User: The target is a kinase from Actinomycetes: MLVQICGLPGAGKSTLSAAIAGLTPSLTLRVDAIEGAMWKYGIPSEQSGIAAYSIMHAIAVPNLRRGQTVIADAVSGVAAARAGWVSTADAAGVPLRVIEVVCADADEHRRRVEQRANDLPGFTLPTWDEVQRTADEYEPRTDERLVIDSTRALGETVRQALDYLQLRAR

The starting minibinder is: GVDMKDVQDFLDQAVRAFAEYKKENPKPTKRQVSKFSEKFYDKHPDKARRLGVTLFDLYLLFLANA

Predicted complex (target, then binder):
């Protein structure tokens, strides 16, 4: 299956994605990791965002077709970007499952953005102002999805995600 | 099958439509580009489908031209 994990920067997507991938056989594709690799060699952000989503789609389809669960970790903040994951799932002939991660505490969200350790070579972490601009452009979702509040304990949110995905921890 | 000239002609039509849109919207945001992509796709759904051009393909095309 294709799992889209979406939400604002600093909301907890990568933490949840890593926890699921540690408990289940899955391929994680992180948009930030792909962009960081491009930025390291001077590819500008105007091009790297477009390229990163295209690369994720190109890798996901053949892996999904051979039965690999793929986790797509990206903001996916606009309808056209979200439609891309629908098209990816359709092209691979697999179901799409959507998890939207929110940080319901604004002070905690800001703290996470400002204090987050950078685990991605070449990637520049967004400032709080950049996250707020992303939030202004983030379209509210109305589609069927699991909404996870990352202010809750990680063990609880991981169990909720695994139940929704119908996956068992190994 | 699908003639690649027909695909290119359709993409050229899309880029020209977006250039007109940019006259009124010179620095469109990602949300504005997404909405324009939906609008353009919805005007040509049978042609886009026949040519294998997805809504996401148009979105990326327009971002590259924004």
């Amino acid at each position: 299956m294709l799992v889209q994990i979406c939400g604002l920067p600093g909301a907890g997507k990568s933490t949840l994605s890593a926890a699921i991938a540690g408990l289940t056989p899955s391929l994680t594709l992180r948009v930030d990791a792909i962009e960081g690799a491009m930025w390291k060699y001077g590819i500008p952000s105007e091009q790297s965002g477009i390229a990163a989503y295209s690369i994720m789609h190109a890798i996901a389809v053949p892996n999904l077709r051979r039965g690999q669960t793929v986790i797509a970790d990206a903001v996916s903040g606009v309808a056209a970007a979200r439609a891309g994951w629908v098209s990816t799932a359709d092209a691979a002939g697999v179901p799409l499952r959507v998890i939207e991660v929110v940080c319901a505490d604004a002070d905690e969200h800001r703290r996470r953005v400002e204090q987050r350790a950078n685990d991605l070579p070449g990637f520049t972490l967004p400032t709080w102002d950049e996250v707020q601009r992303t939030a202004d452009e983030y379209e509210p979702r109305t589609d069927e999805r699991l909404v996870i509040d990352s202010t809750r304990a990680l063990g609880e949110t991981v169990r909720q995600a695994l139940d929704y995905l119908q996956l068992r921890a190994r | 099958g699908v003639d690649m000239k027909d695909v290119q002609d359709f993409l050229d039509q899309a880029v020209r439509a977006f250039a007109e849109y940019k006259k009124e919207n010179p620095k469109p945001t990602k949300r504005q580009v997404s909405k324009f992509s939906e609008k353009f796709y919805d005007k040509h759904p049978d042609k886009a489908r026949r040519l294998g051009v997805t809504l996401f393909d148009l979105y990326l095309l327009f971002l590259a031209n924004a």

All structures and changes in binding here are predictions, not measurements.

How should a design with binder arginine 31 to isoleucine, phenylalanine 56 to alanine and alanine 64 to methionine rank against this baseline?

Model: Below it in predicted binding, so the baseline stays. In binder helix 2, Ile31 loses arginine's salt bridge to target Glu139 and backbone hydrogen bond to Glu137. In helix 4, Ala56 gives up the ring's packing against target Tyr53, Ala81 and Gly84, while Met64 gains packing on target Ile50. The losses probably outweigh that gain, but their shares are unclear.

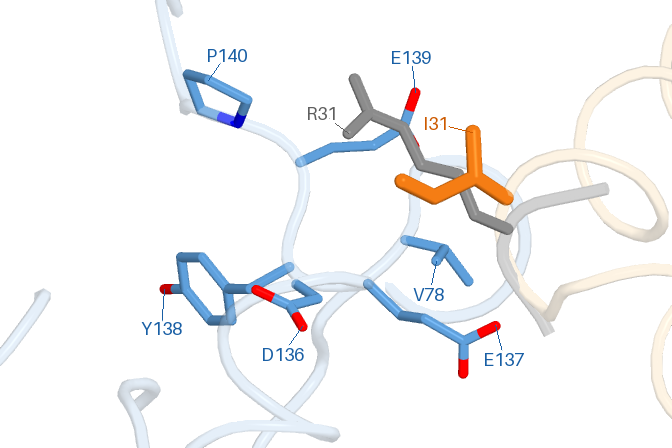
Arginine 31 to isoleucine near target Glu137 and Glu139, with the old side chain gray, the new one orange and target residues blue. Each close-up shows one of several predicted models, with close polar atoms joined by dashes; the text counts only contacts that most of the models share.

User: Would tyrosine 59 to isoleucine be expected to raise or lower binding?

Model: Lower it sharply, most likely, so it is dropped. Binder Tyr59, in helix 4, rests on target Val78, Ala80 and Ala81. The mutant cannot be placed reliably, but a shorter, branched side chain may fail to cover this nonpolar patch as a ring does.

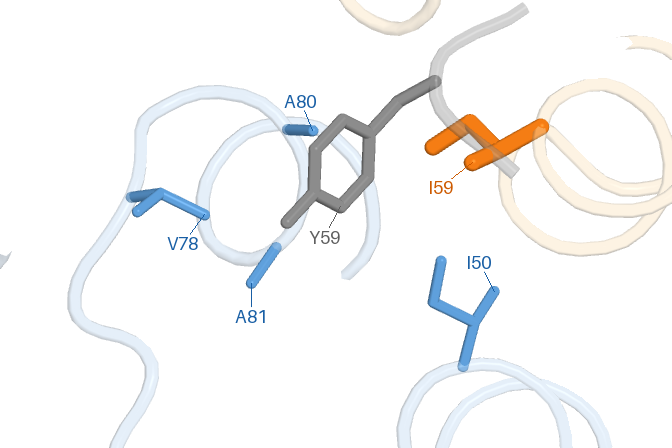
Tyrosine 59 to isoleucine beside target Ile50, Val78, Ala80 and Ala81.

User: Would leucine 63 to alanine be preferred over the baseline?

Model: No, neither is predicted to bind better, and leucine stays. Both side chains touch target Ile50 from helix 4, suggesting that leucine's extra bulk adds little.

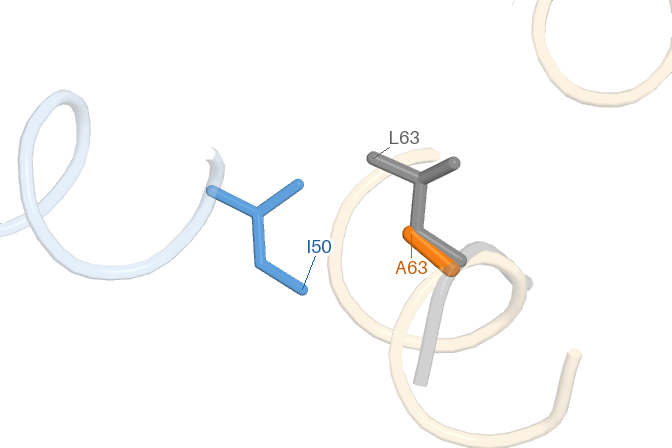
Leucine 63 to alanine beside target Ile50.

User: Where should lysine 30 to aspartate rank?

Model: Level with the baseline in predicted binding, so lysine remains. Either residue, in helix 2, only grazes target Val78 and Glu137, which may explain why reversing the charge matters little. Binder Lys35 also loses its salt bridge to target Glu139 at no apparent cost.

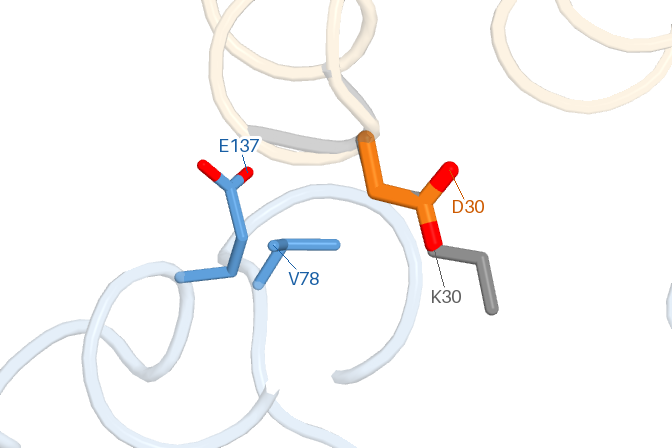
Lysine 30 to aspartate near target Val78 and Glu137.

User: Would arginine 31 to asparagine, serine 34 to lysine and leucine 60 to tyrosine together raise or lower predicted binding?

Model: Lower it greatly, and none is kept. In the baseline, Ser34 in helix 2 sits against target Val78 and hydrogen bonds to the backbone of Ala79 and Ala80, where lysine may be too long. The contacts of binder Arg31 with the target's glutamates and of binder Leu60 with target Ile50 are also at stake. Without a dependable model of this complex, the cause remains open.

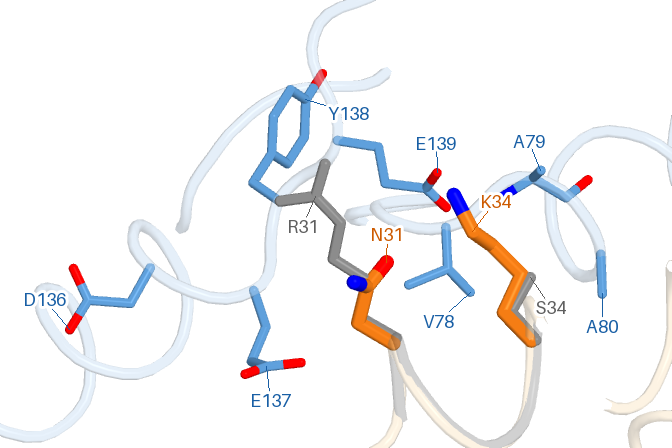
Arginine 31 to asparagine and serine 34 to lysine, overlaid on the baseline pose near target Val78, Ala79, Ala80, Glu137 and Glu139.

User: Would serine 34 to methionine alone be preferred?

Model: No, the baseline is predicted to bind far better and stands. No convincing bound arrangement emerges for the mutant. Methionine lacks the hydroxyl that suits the target backbone at Ala79 and Ala80, and probably crowds this close approach.

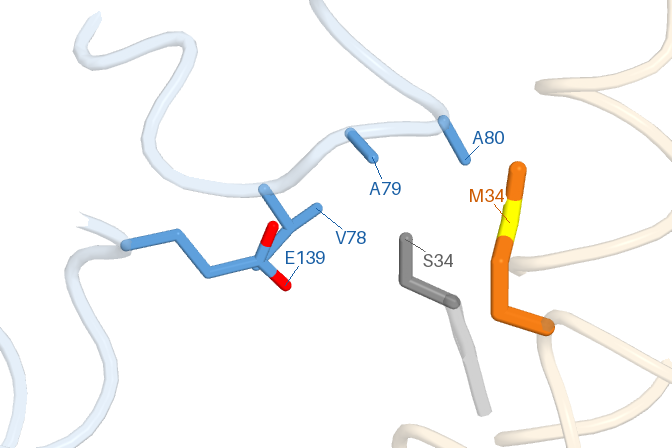
Serine 34 to methionine beside target Val78, Ala79 and Ala80.

User: How should aspartate 46 to glycine rank?

Model: About level in the predictions, so aspartate stays. The position lies in binder helix 3, and neither residue makes lasting contact with the target.

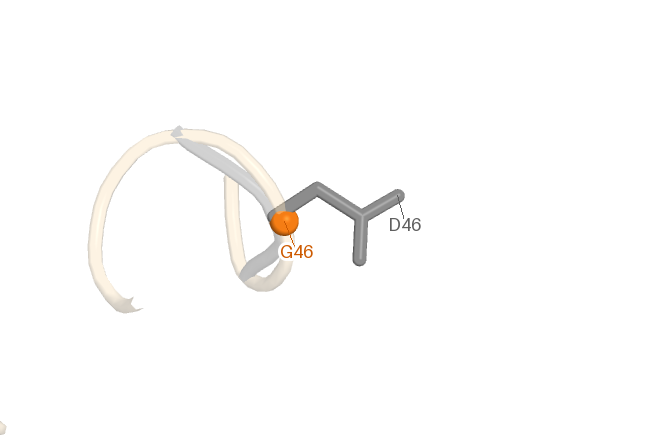
Aspartate 46 to glycine, with no target residue close enough to show.

User: Would tyrosine 59 to phenylalanine with leucine 60 to methionine raise or lower binding?

Model: Raise it, the predictions say, and this becomes the baseline. Both helix 4 positions keep their partners: Phe59 lies on target Val78, Ala80 and Ala81, and Met60 on target Ile50. The contacts do not explain the gain. Shedding a hydroxyl beside nonpolar residues could help, as could methionine's flexibility.

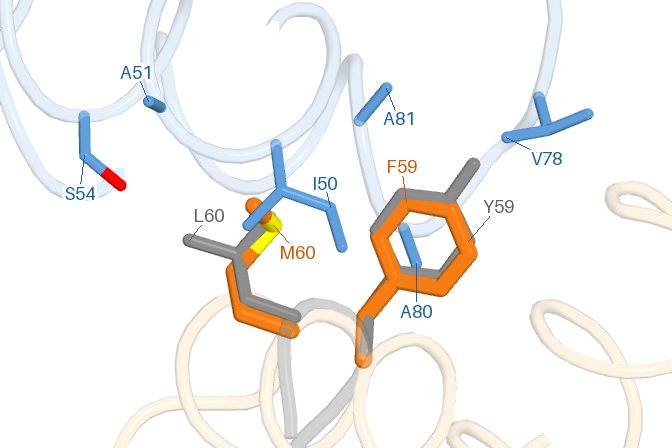
Tyrosine 59 to phenylalanine and leucine 60 to methionine near target Ile50, Val78, Ala80 and Ala81.

User: Would a design with threonine 29 to arginine, arginine 31 to leucine and lysine 39 to alanine be preferred?

Model: Yes, it is predicted to bind better, and all three carry forward. In a binder loop, Arg29 replaces threonine's hydrogen bond to target Glu137 with a salt bridge. Leu31 preserves the packing on target Val78, Glu137 and Glu139 and the backbone hydrogen bond to Glu137, so these contacts seem not to need a charge. Binder position 39, in helix 2, has no stable contact either way. The salt bridge may help, but it is not isolated.

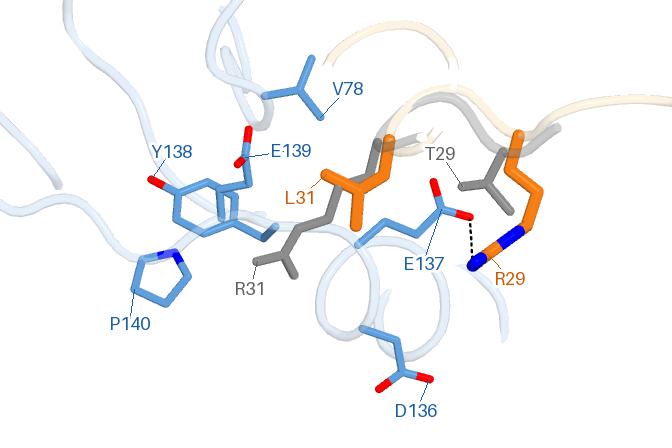
Arginine 31 to leucine and threonine 29 to arginine near target Val78, Glu137 and Glu139.

User: How should glutamate 38 to valine rank against this baseline?

Model: Above it in predicted binding, and it is adopted. Glu38, in binder helix 2, puts a negative charge near target Glu139, whereas valine merely brushes target Ala79, so relief of repulsion is a plausible cause. Elsewhere, binder Phe56 and Phe59 gain packing on target Ile50, and binder Met60 on target Ser54, while binder Lys35 loses its salt bridge to target Glu139.

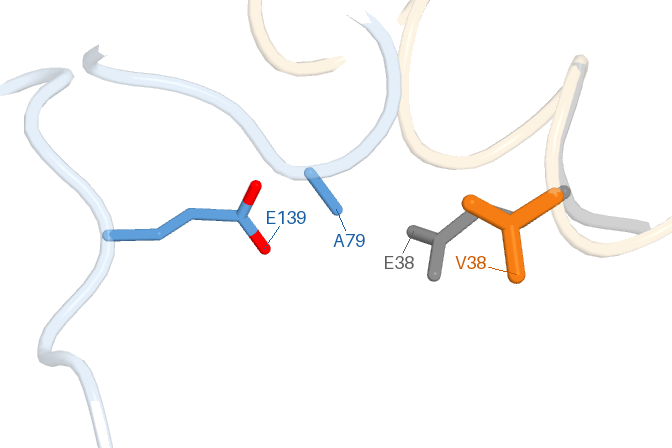
Glutamate 38 to valine near target Ala79 and Glu139.

User: Would methionine 60 to glutamate be expected to raise or lower binding?

Model: Raise it, most likely, so Glu60 joins the baseline. It still leans on target Ile50 and turns methionine's packing against target Ser54 into a hydrogen bond. A carbon stem with a polar tip appears to suit this mixed surface.

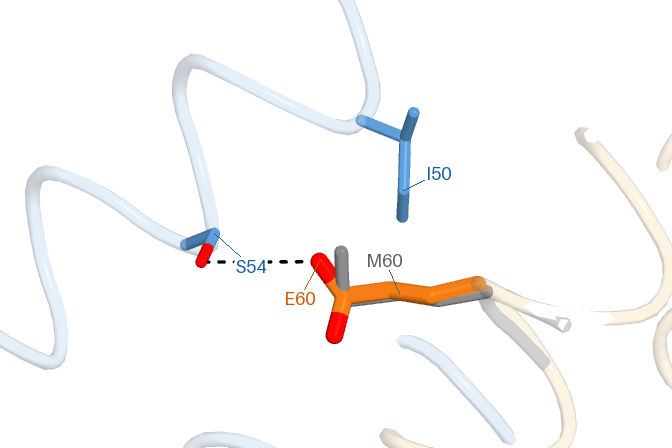
Methionine 60 to glutamate beside target Ile50 and Ser54.

User: Would arginine 29 to threonine, leucine 31 to arginine and phenylalanine 59 to tyrosine together be preferred?

Model: No, the baseline is expected to bind better and is retained. Thr29 trades the salt bridge with target Glu137 for a hydrogen bond. Binder positions 30 and 31 stop packing against target Val78, and Tyr59 loses target Ala81. Arg31 adds hydrogen bonds to target Asp136 and Glu137, both involving backbone atoms, but these apparently do not compensate.

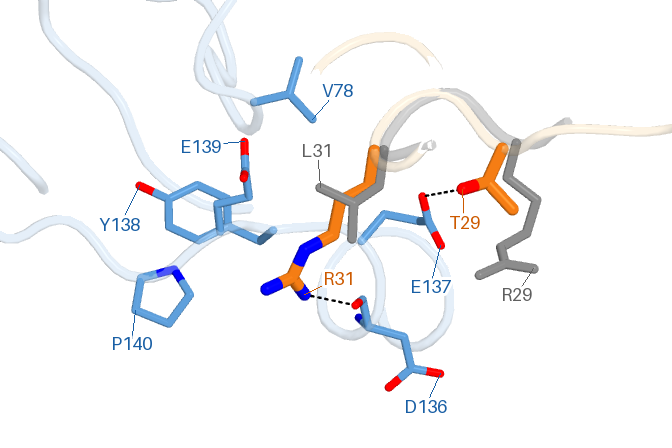
Leucine 31 to arginine and arginine 29 to threonine near target Val78, Asp136, Glu137 and Glu139.

User: Where should serine 34 to leucine with glutamate 60 to methionine rank?

Model: Far below the baseline in predicted binding, so both are discarded. The design has no trustworthy placement on the target. It removes the side chains that hydrogen bond to target Ala79, Ala80 and Ser54. Since earlier baselines accommodate Met60, bulk at binder position 34 is the likelier main problem.

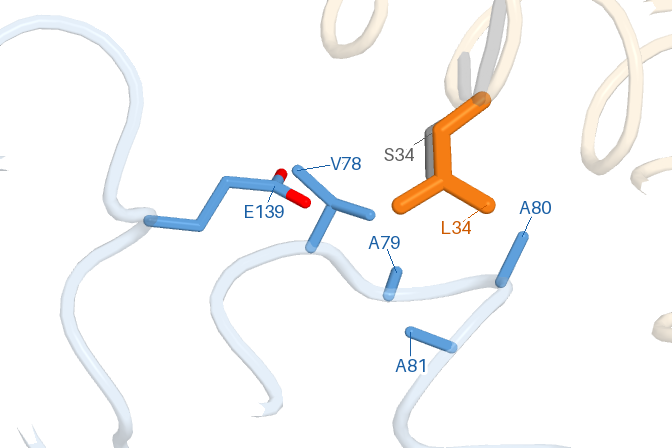
Serine 34 to leucine, overlaid on the baseline pose near target Val78, Ala79 and Ala80.

User: Would leucine 63 to methionine raise or lower binding?

Model: Neither; binding is expected to stay about the same, and leucine is kept. Methionine does not hold leucine's contact with target Ile50, again suggesting that this position contributes little.

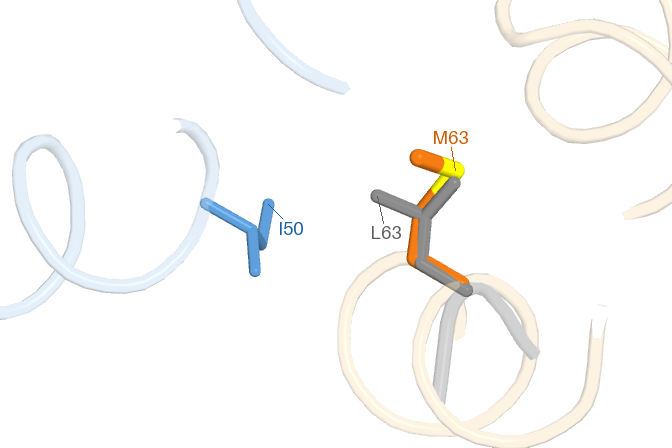
Leucine 63 to methionine near target Ile50.

User: Would phenylalanine 59 to tyrosine with glutamate 60 to leucine be preferred?

Model: No, the predictions favor keeping the baseline. Leu60 touches target Ile50 but cannot hydrogen bond to Ser54. Binder residues 56 and 59 both lose their packing on target Ile50, and binder Lys30 comes off target Val78, so looser packing may add to the cost.

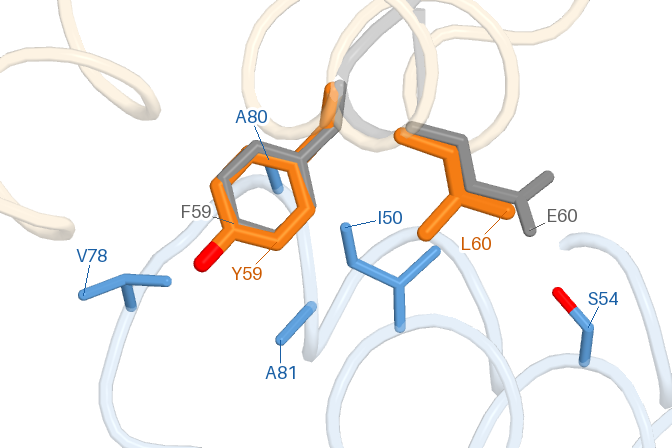
Phenylalanine 59 to tyrosine and glutamate 60 to leucine near target Ile50, Ser54 and Val78.

User: How should leucine 31 to arginine, phenylalanine 59 to tyrosine and glutamate 60 to leucine rank together?

Model: Far below the baseline in predicted binding, and none is adopted. The previous design's losses recur, and now Arg31 also leaves target Val78 and Tyr59 leaves target Ala81. Binder residues 30 and 31 do gain backbone hydrogen bonds to target Glu137. Only Arg31 distinguishes the two designs, so the steeper drop suggests that leucine fits better here, perhaps through its nonpolar contact with target Val78.

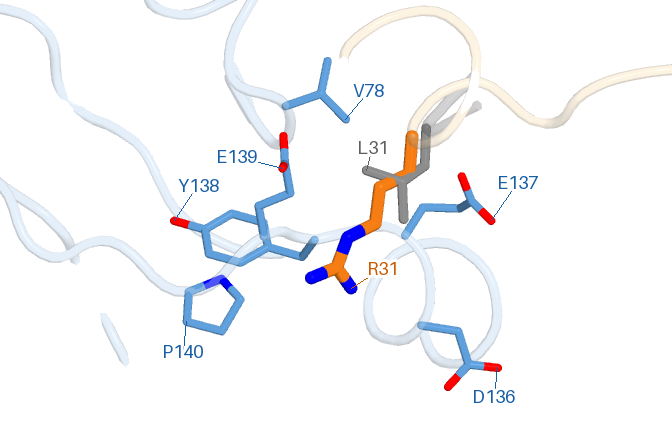
Leucine 31 to arginine near target Val78, Glu137 and Glu139.

User: Would threonine 54 to histidine with glutamate 60 to tryptophan be expected to raise or lower binding?

Model: Lower it greatly, most likely, leaving the baseline in place. Binder position 54, in a loop, just skims target Ser87 before and after. Trp60 still meets target Ile50 but loses the hydrogen bond to target Ser54. Its bulk may also hurt, though the contacts do not account for so large a drop, and histidine cannot be ruled out.

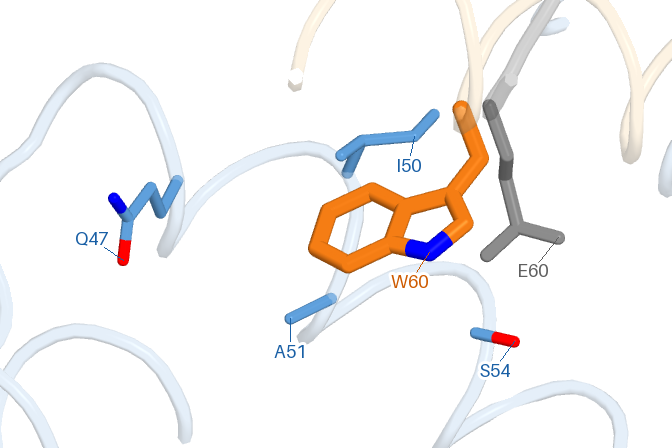
Glutamate 60 to tryptophan near target Gln47, Ile50, Ala51 and Ser54.

User: Would glutamate 60 to leucine alone be preferred?

Model: No, the baseline is predicted to bind better, so glutamate stays. Leucine retains the contact with target Ile50, but the hydrogen bond to target Ser54 disappears, as does the packing of binder Phe56 on target Ile50. Together with the methionine comparison, this suggests that glutamate's polar tip matters.

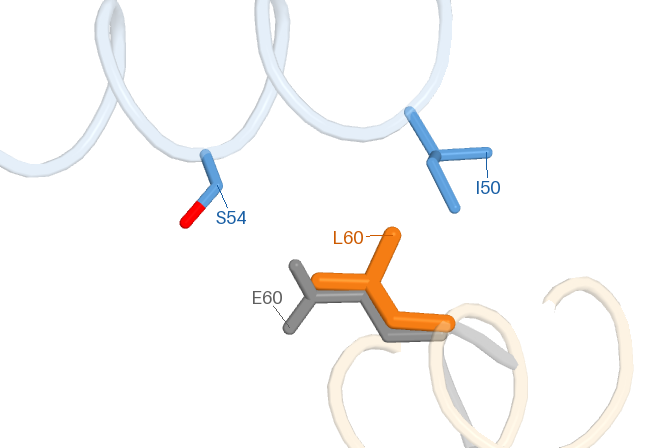
Glutamate 60 to leucine beside target Ile50 and Ser54.

User: How should leucine 31 to tyrosine with phenylalanine 56 to valine rank?

Model: Far lower in predicted binding, so the baseline holds. How this design would sit on the target is uncertain. Valine is probably too small to replace a ring spanning target Ile50, Tyr53, His57, Ala81 and Gly84, and tyrosine may crowd leucine's place against target Val78, Glu137 and Glu139. Either could be responsible.

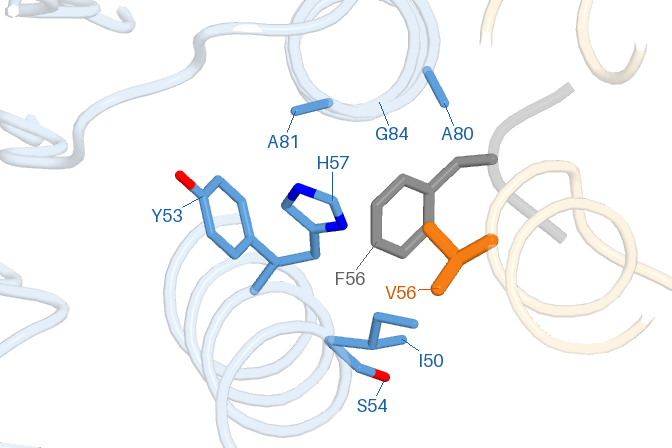
Phenylalanine 56 to valine near target Ile50, Tyr53, His57, Ala81 and Gly84.

User: Which design is best overall?

Model: The current baseline, which carries Arg29, Leu31, Val38, Ala39, Phe59 and Glu60. It is predicted to bind far better than the start, with a confidently modelled interface: GVDMKDVQDFLDQAVRAFAEYKKENPKPRKLQVSKFSVAFYDKHPDKARRLGVTLFDLFELFLANA

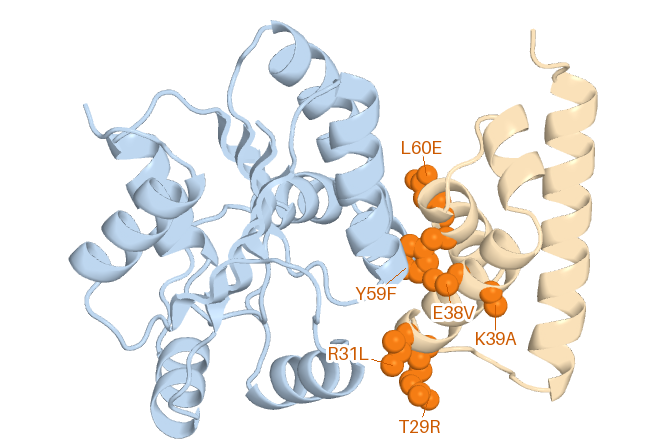
The final complex, with the target pale blue, the binder pale orange and side chains that differ from the start as orange spheres.

User: What does this target want from a binder?

Model: The predictions favor aromatic rings on the surface around target Ile50, Val78 and Ala81, supplied by binder Phe56 and Phe59, with Leu55 alongside on target Ala80 and Ala83. They favor a small hydrogen-bonding serine at binder position 34, against the target backbone, and glutamate at 60, which reaches target Ser54. Near target Glu137 and Glu139, they favor binder Leu31, an uncharged residue at 38 and Arg29, although that arginine is never assessed alone. Binder positions 30, 46 and 63 tolerate the mutations tried.

The predictions argue against bulk at binder position 34, a negative charge at 38, isoleucine at 59 and a nonpolar side chain at 60. Removing the ring at 56 also looks unfavorable, though that evidence comes only from combined mutations.